User: The target is an MmcQ/YjbR family DNA-binding protein from Actinomycetes.

Target sequence: MDLGELHELATSFDGVTRTTREGRARWELGGRLIAREVDATQVVVRVPFDLRDQLVLQHPDVFSVPRRFASHMLVVAALDSDDPDTRGALEEAVAGAWELQRHE

Starting nanobody, numbered sequentially rather than by an antibody scheme: QWQLVESGGGLVQAGGSLRLSCTASGFDDPVDMMGWYRQTAGNEREWVAFINIRGYTGYADSVKGRFTISRDNAKNTVYLQMNSLKPEDTAVYYCAAYDPSYLGFSWGQGTPVTVSS

Predicted structure:
């Protein structure tokens, strides 16, 4: 999938809007981060630790956690992964982000 | 360079228990995410359980309430306590450890578990 498809996915959740910061897309709920663009093929998604680590374990070709994010509720997602479950895994991540942020 | 060593597999009767362990060596820092997968003949590996360095755990639905994962961070060792074992738990069990420098998992050699009826 690409950033345009991620945009449609993210904004399908109630209250999620897109903004631009320093030339890169951000998706937010009430000013709180859902996802942000890293580049054309990668985004960061804000997810609870348990979901983050489950996503990495279940979809290691889609999700990764660099050392700098180890203690943060953030996961890197590859939009261009060859994993046939890439879209479904990203839907789960974005849904988890939306659930997290609607209760904050 | 990296080594993951599993132990604790074997033959057990249905309703019995086993405790698997896995020690990671060759890492510079404590390993953040560790877990267990299993594989039956003719199928892909399936996730069983994970634990991270913060103590969060997750389980596959098929093992919830019967399996408990725990860890000793000082030893980079993860344990899987498997209770109320069923014949469908028969598999080769693989330890996995996440390497944030590689951005991927390393795997052990696997430890066979056989649960007889």
């Amino acid at each position: 999938m690409d950033l345009g498809e991620l945009h449609e996915l993210a904004t399908s959740f109630d209250g999620v809007t897109r903004t631009t910061r320093e030339g890169r897309a951000r998706w937010e709920l009430g000013g709180r981060l859902i996802a942000r663009e890293v580049d054309a093929t990668q985004v960061v998604v804000r997810v609870p630790f348990d979901l983050r680590d489950q996503l990495v374990l279940q979809h290691p070709d889609v999700f990764s956690v660099p050392r700098r994010f180890a203690s943060h509720m953030l996961v890197v997602a590859a939009l261009d992964s060859d994993d046939p479950d890439t879209r479904g895994a990203l839907e789960e991540a974005v849904a988890g982000a939306w659930e997290l942020q609607r209760h904050e | 360079q990296w080594q993951l060593v599993e132990s604790g597999g074997g033959l057990v009767q249905a309703g019995g228990s086993l405790r698997l362990s896995c020690t990671a060596s060759g890492f510079d820092d404590p390993v953040d995410m560790m877990g267990w997968y299993r594989q039956t003949a003719g199928n892909e590996r399936e996730w069983v359980a994970f634990i991270n360095i913060r103590g969060y755990t997750g389980y596959a639905d098929s093992v919830k309430g019967r399996f408990t994962i725990s860890r000793d961070n000082a030893k980079n060792t993860v344990y899987l306590q498997m209770n109320s074992l069923k014949p469908e738990d028969t598999a080769v069990y693989y330890c996995a450890a996440y390497d944030p420098s590689y951005l991927g998992f390393s795997w052990g050699q696997g430890t066979p578990v056989t649960v007889s009826s």

Model: The structures and binding effects here are model predictions, so experiments might show something different.

User: What does Pro100 to Phe do in the binder's CDR3?

Model: This design ranks higher than the start and becomes the parent. Proline rests against target Arg67, whereas phenylalanine reaches target Arg52, Val65 and Ala70. The larger ring probably buries more surface, outweighing the loss of a salt bridge between binder Asp32 and target Arg52.

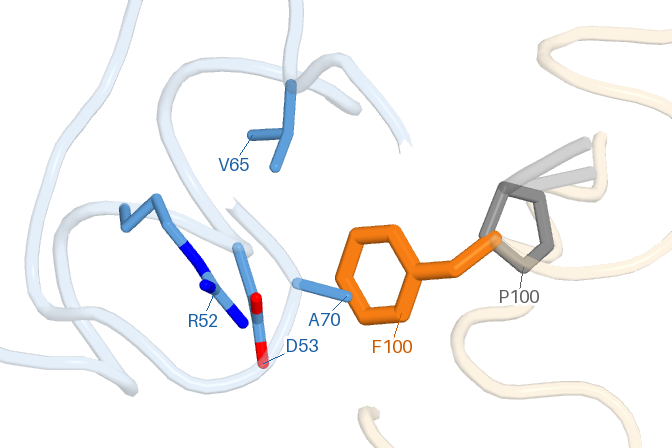
Pro100 to Phe, with the old binder overlaid on the new pose, the old side chain gray, the new one orange, and target Arg52, Asp53, Val65 and Ala70 blue. These views use one predicted model apiece and draw its polar contacts as dashes; some don't hold up in repeat predictions, and the text doesn't count them.

User: What about Asn52 to Leu in CDR2, together with Phe100 to Ile?

Model: The pair ranks far lower, and no reliable pose emerges. Leucine cannot make the hydrogen bonds that binder Asn52 forms with target Asp50 and Asp53, and isoleucine lacks the ring that lies against target Val65 and Ala70. Either substitution, or both, could be responsible.

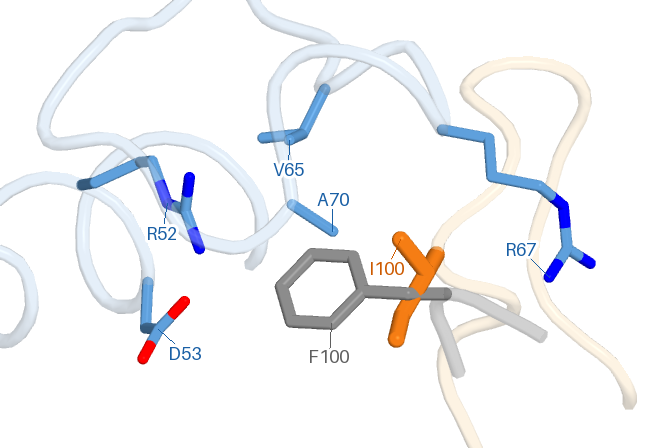
Phe100 to Ile, with target Arg52, Asp53, Val65, Arg67 and Ala70.

User: How does Ser101 to Ile in CDR3 fare?

Model: The modelled interaction gets much weaker, leaving the binder's placement uncertain. The parent's serine only grazes target Arg67, so there is little contact to lose. A branched, nonpolar side chain may simply fit poorly beside that charged group.

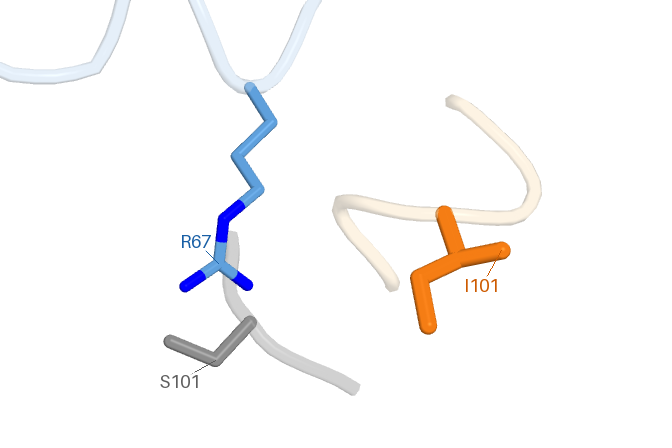
Ser101 to Ile, overlaid on the parent's pose, with target Arg67.

User: And Met33 to Lys in CDR1, with Phe105 to Trp in CDR3?

Model: Together they are predicted to destabilize the complex greatly, with no dependable pose. In the parent, Met33 lies against target Asp53 and Val56, and Phe105 against target Leu57 and Pro60. Lysine may bring charge too close to the nonpolar valine, or tryptophan may be too bulky, but this design cannot separate the effects.

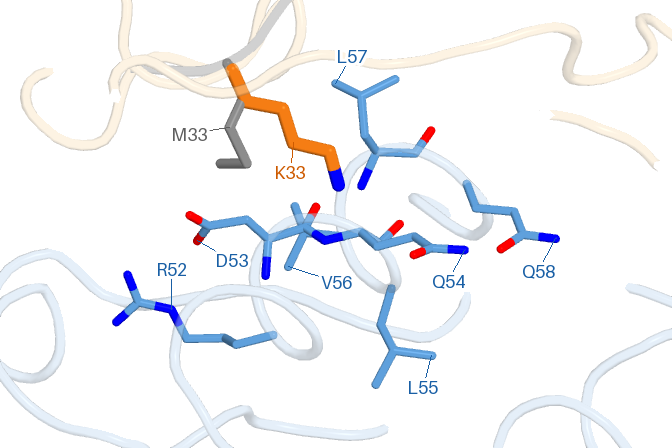
Met33 to Lys, overlaid on the parent's pose, with the target stretch from Arg52 to Gln58.

User: What happens with binder Asn52 to Thr alone?

Model: It ranks far below the parent and cannot be placed with confidence. Asparagine's amide hydrogen-bonds to Asp50 and Asp53 on a target helix. Threonine is also polar, but it is shorter and branched, which suggests that the reach and geometry of the donor matter here.

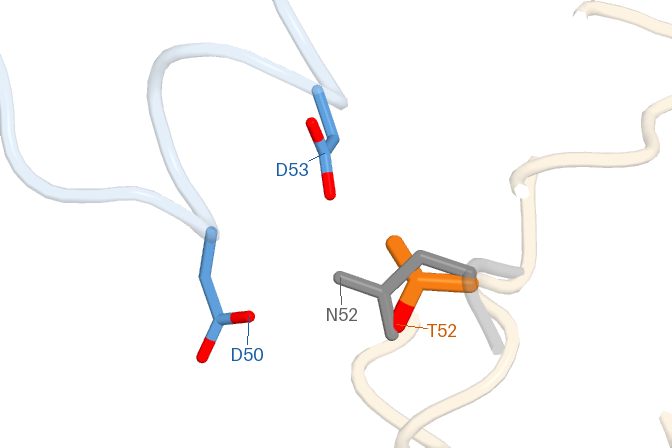
Asn52 to Thr, overlaid on the parent's pose, with target Asp50 and Asp53.

User: What does Ser101 to Asp do?

Model: The modelled interaction gets stronger, and Asp101 joins Phe100 in the parent. Where serine only brushes target Arg67, aspartate sits against it and forms a salt bridge. That charge pairing is the likely reason for the gain. Elsewhere, binder Met33 picks up target Val65, while binder Asn52 loses its hydrogen bond to target Asp50.

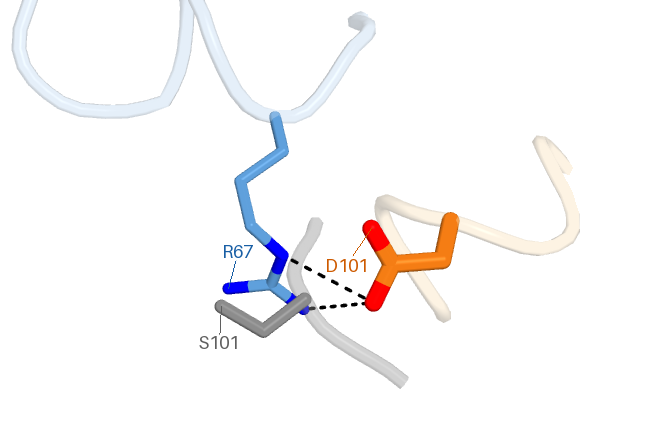
Ser101 to Asp, with the old binder overlaid on the new pose beside target Arg67.

User: And Asp101 to Arg at the same position?

Model: This design ranks lower, so aspartate stays. The salt bridge disappears, and the new arginine makes only glancing contact with target Arg67. Two positive side chains tend to repel, which supports the idea that the negative charge is what helps.

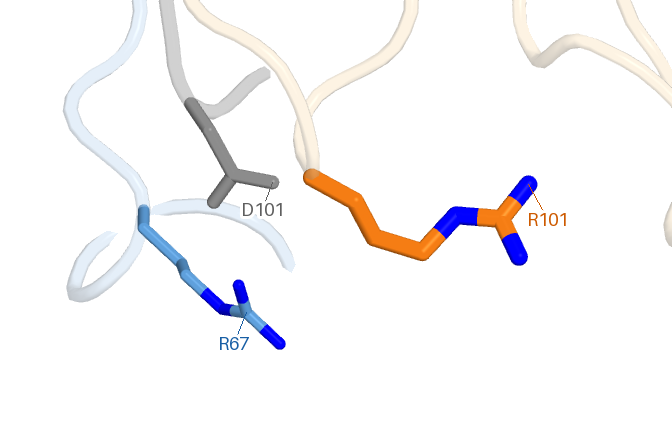
Asp101 to Arg, with the old binder overlaid on the new pose beside target Arg67.

User: How about Phe100 to Asp?

Model: The substitution is predicted to destabilize the complex severely, and the pose becomes unreliable. In the current parent, Phe100 nestles among target Val65, Arg67 and Ala70, and its backbone hydrogen-bonds to that of Arg67. Even with an arginine nearby, this partly nonpolar patch seems a poor place for a small, charged side chain.

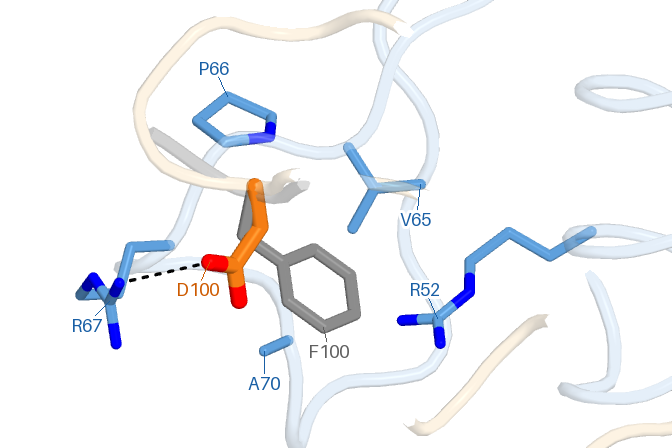
Phe100 to Asp, with target Arg52, Val65, Pro66, Arg67 and Ala70.

User: What comes of Tyr56 to His in CDR2?

Model: It ranks much lower. Tyrosine leans on target Phe49 and Asp50. Histidine keeps the contact with Asp50 and adds a hydrogen bond to it, but no longer reaches Phe49. Those modest changes do not clearly account for so large a drop.

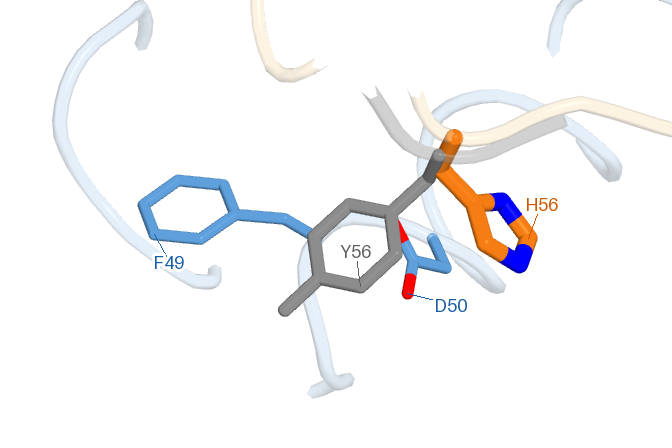
Tyr56 to His, with target Phe49 and Asp50.

User: What about Phe100 to Asn?

Model: The modelled interaction gets weaker, and the parent keeps phenylalanine. Asparagine preserves the backbone hydrogen bond and packing with target Arg67, and adds a hydrogen bond to the backbone of target Val65. However, the ring's packing against Val65 and Ala70 is gone. New polar contacts, here and elsewhere, apparently do not repay that loss.

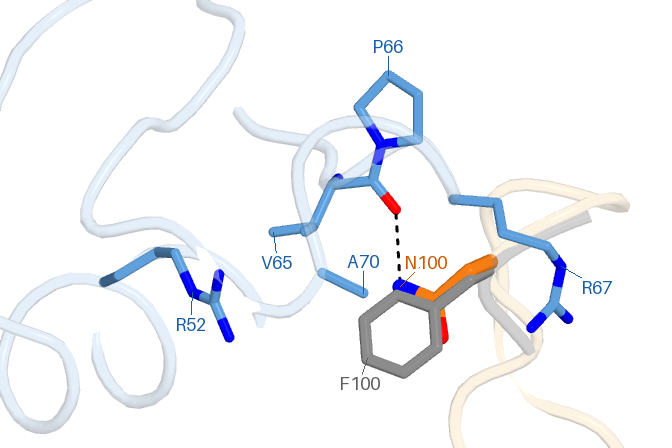
Phe100 to Asn, with target Arg52, Val65, Pro66, Arg67 and Ala70.

User: How does Tyr98 to Asn in CDR3 compare?

Model: That design ranks far lower, with no trustworthy pose. Tyrosine both covers target Val56 and Val65 and hydrogen-bonds to the backbone of Val65. Asparagine can form hydrogen bonds too, but it probably lacks the length and nonpolar surface to do the same work.

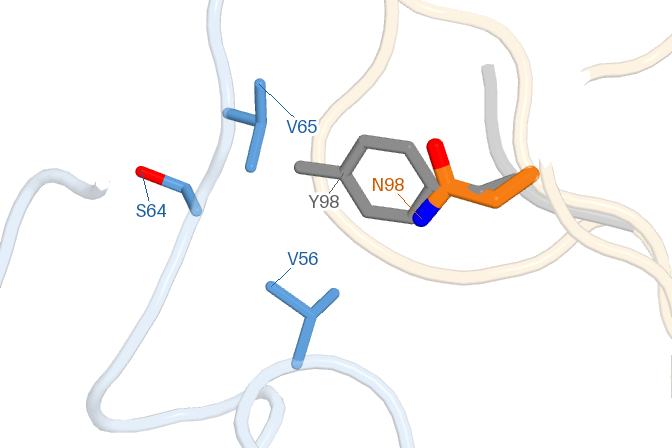
Tyr98 to Asn, overlaid on the parent's pose, with target Val56, Ser64 and Val65.

User: And Phe105 to Gln?

Model: Here the modelled interaction gets much weaker. Phenylalanine sits on a hydrophobic patch formed by target Val56, Leu57 and Pro60. Glutamine still touches Pro60 and hydrogen-bonds to the backbone of Leu57, but gives up the remaining packing. As at binder position 100, a hydrogen bond seems a poor exchange for a ring's nonpolar contact.

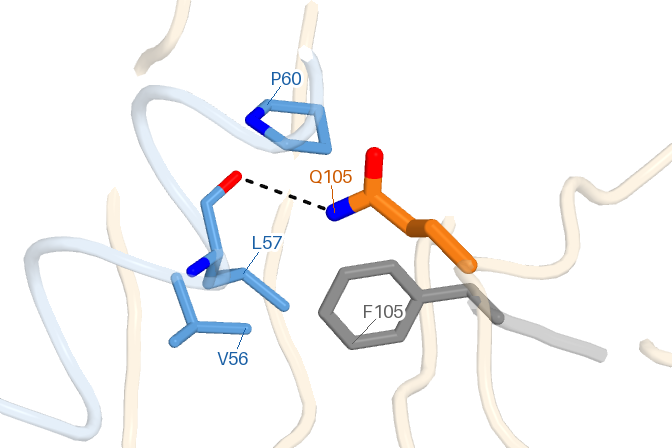
Phe105 to Gln, with target Val56, Leu57 and Pro60.

User: What if binder Asn52 to Asp is combined with Phe105 to Arg?

Model: The combination is predicted to destabilize the complex sharply and yields no convincing pose. Aspartate would put a negative charge beside target Asp53, the asparagine's hydrogen-bond partner, while arginine would bring a positive one to target Val56, Leu57 and Pro60. Both are plausible penalties, and their shares are unknown.

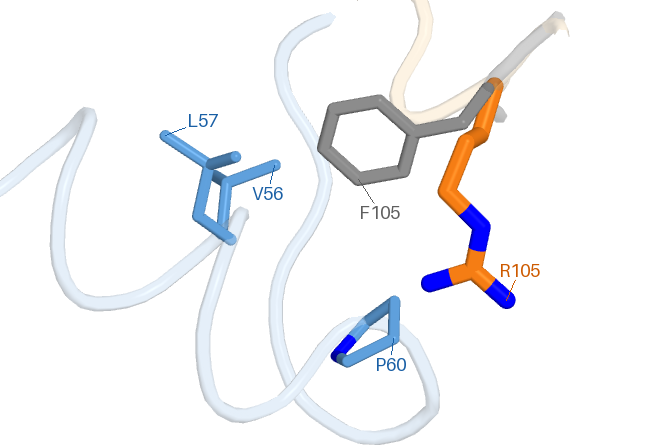
Phe105 to Arg, overlaid on the parent's pose, with target Val56, Leu57 and Pro60.

User: What about Phe100 to Asp with Asp101 to Gly?

Model: This pair ranks far lower, and its placement is uncertain. It removes both the ring that meets target Val65 and Ala70 and the side chain that pairs with target Arg67. Phe100 to Asp already ranks far lower alone, so the result says little about glycine.

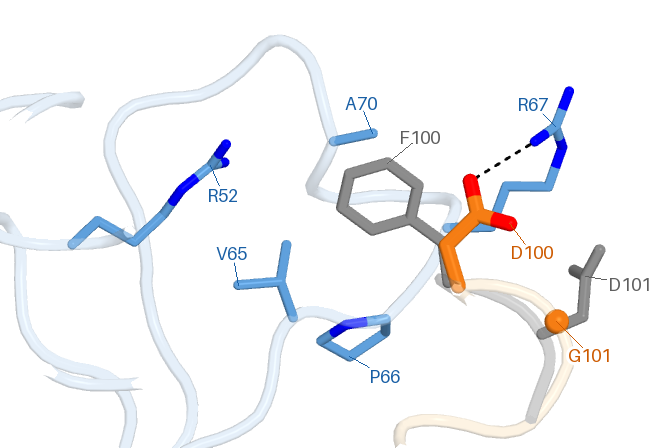
Phe100 to Asp and Asp101 to Gly, with target Arg52, Val65, Pro66, Arg67 and Ala70.

User: What does Leu103 to Arg do in CDR3?

Model: It makes the modelled interaction much weaker. Leucine rests on Pro66 in a target loop, whereas arginine finds no lasting partner. Binder Arg54 gains a salt bridge with target Asp50, but binder Met33 and Tyr37 lose their packing against target Val65 and Leu57, respectively. The lost nonpolar contact probably dominates.

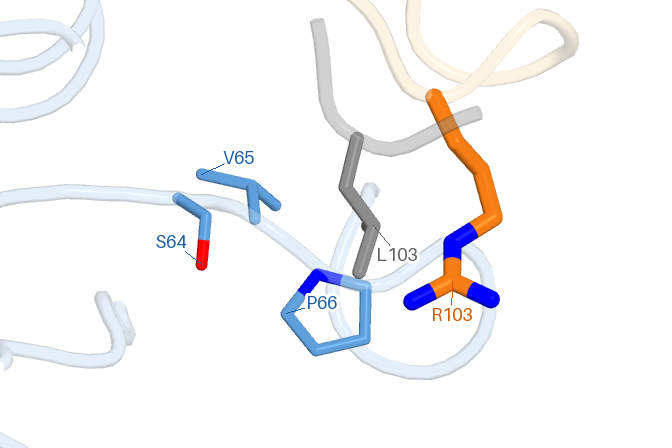
Leu103 to Arg, with target Ser64, Val65 and Pro66.

User: How about Tyr56 to Asn in CDR2, with Tyr102 to Thr in CDR3?

Model: The pair is predicted to stabilize the complex, and both substitutions pass into the parent. Binder Asn56 touches target Asp50 but gives up Phe49, and neither tyrosine nor threonine at 102 contacts the target consistently. Binder Leu103 gains target Ser64, while some packing by binder Tyr37 and Phe105 is lost. These contacts do not explain the gain, and neither substitution can be credited alone.

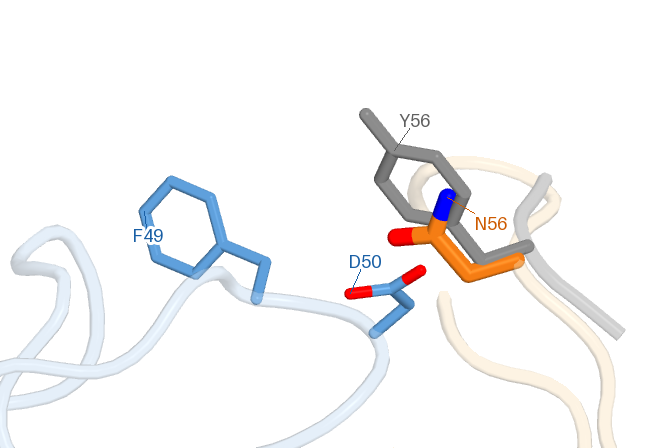
Tyr56 to Asn, with target Phe49 and Asp50.

User: And Met33 to Gly?

Model: The design ranks far below the parent, without a reliable pose. Methionine spans target Asp53, Val56, Leu57 and Val65, touching both helix and loop. Glycine has no side chain, so it probably leaves a gap there and may also loosen CDR1.

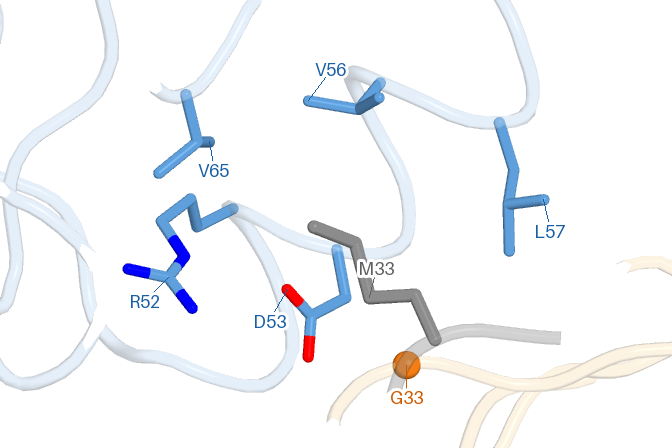
Met33 to Gly, with target Arg52, Asp53, Val56, Leu57 and Val65.

User: Which design ranks highest overall?

Model: It is the one carrying Tyr56 to Asn, Pro100 to Phe, Ser101 to Asp and Tyr102 to Thr. It ranks far higher than the start, and its interface is predicted with confidence.

Final sequence: QWQLVESGGGLVQAGGSLRLSCTASGFDDPVDMMGWYRQTAGNEREWVAFINIRGNTGYADSVKGRFTISRDNAKNTVYLQMNSLKPEDTAVYYCAAYDFDTLGFSWGQGTPVTVSS

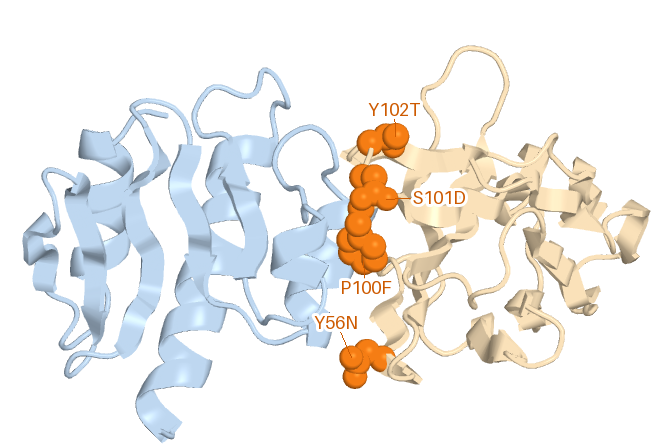
The whole final complex, with the target pale blue, the binder pale orange and the side chains that differ from the start as orange spheres.

User: What does this target want from a binder?

Model: The predictions favor nonpolar coverage of the target's helical Val56 and Leu57 and the neighboring loop. On the binder, that means methionine at 33, tyrosine at 98 against target Val56 and Val65, phenylalanine at 100 against target Val65 and Ala70, leucine at 103 on target Pro66, and phenylalanine at 105 on target Leu57 and Pro60. Binder Tyr37, Trp47 and Phe50 also meet the helix, although no substitution tests them.

Around that core, they favor well-matched polar groups: an amide at binder 52 to hydrogen-bond with target Asp53, and an acid at binder 101 to pair with target Arg67. Binder Asn56 and Thr102 are supported only as a pair.

They argue against trading the rings at binder 98, 100 and 105 for polar side chains, even where a hydrogen bond is gained. They also disfavor glycine at 33, threonine at 52, histidine at 56, isoleucine or arginine at 101, and arginine at 103.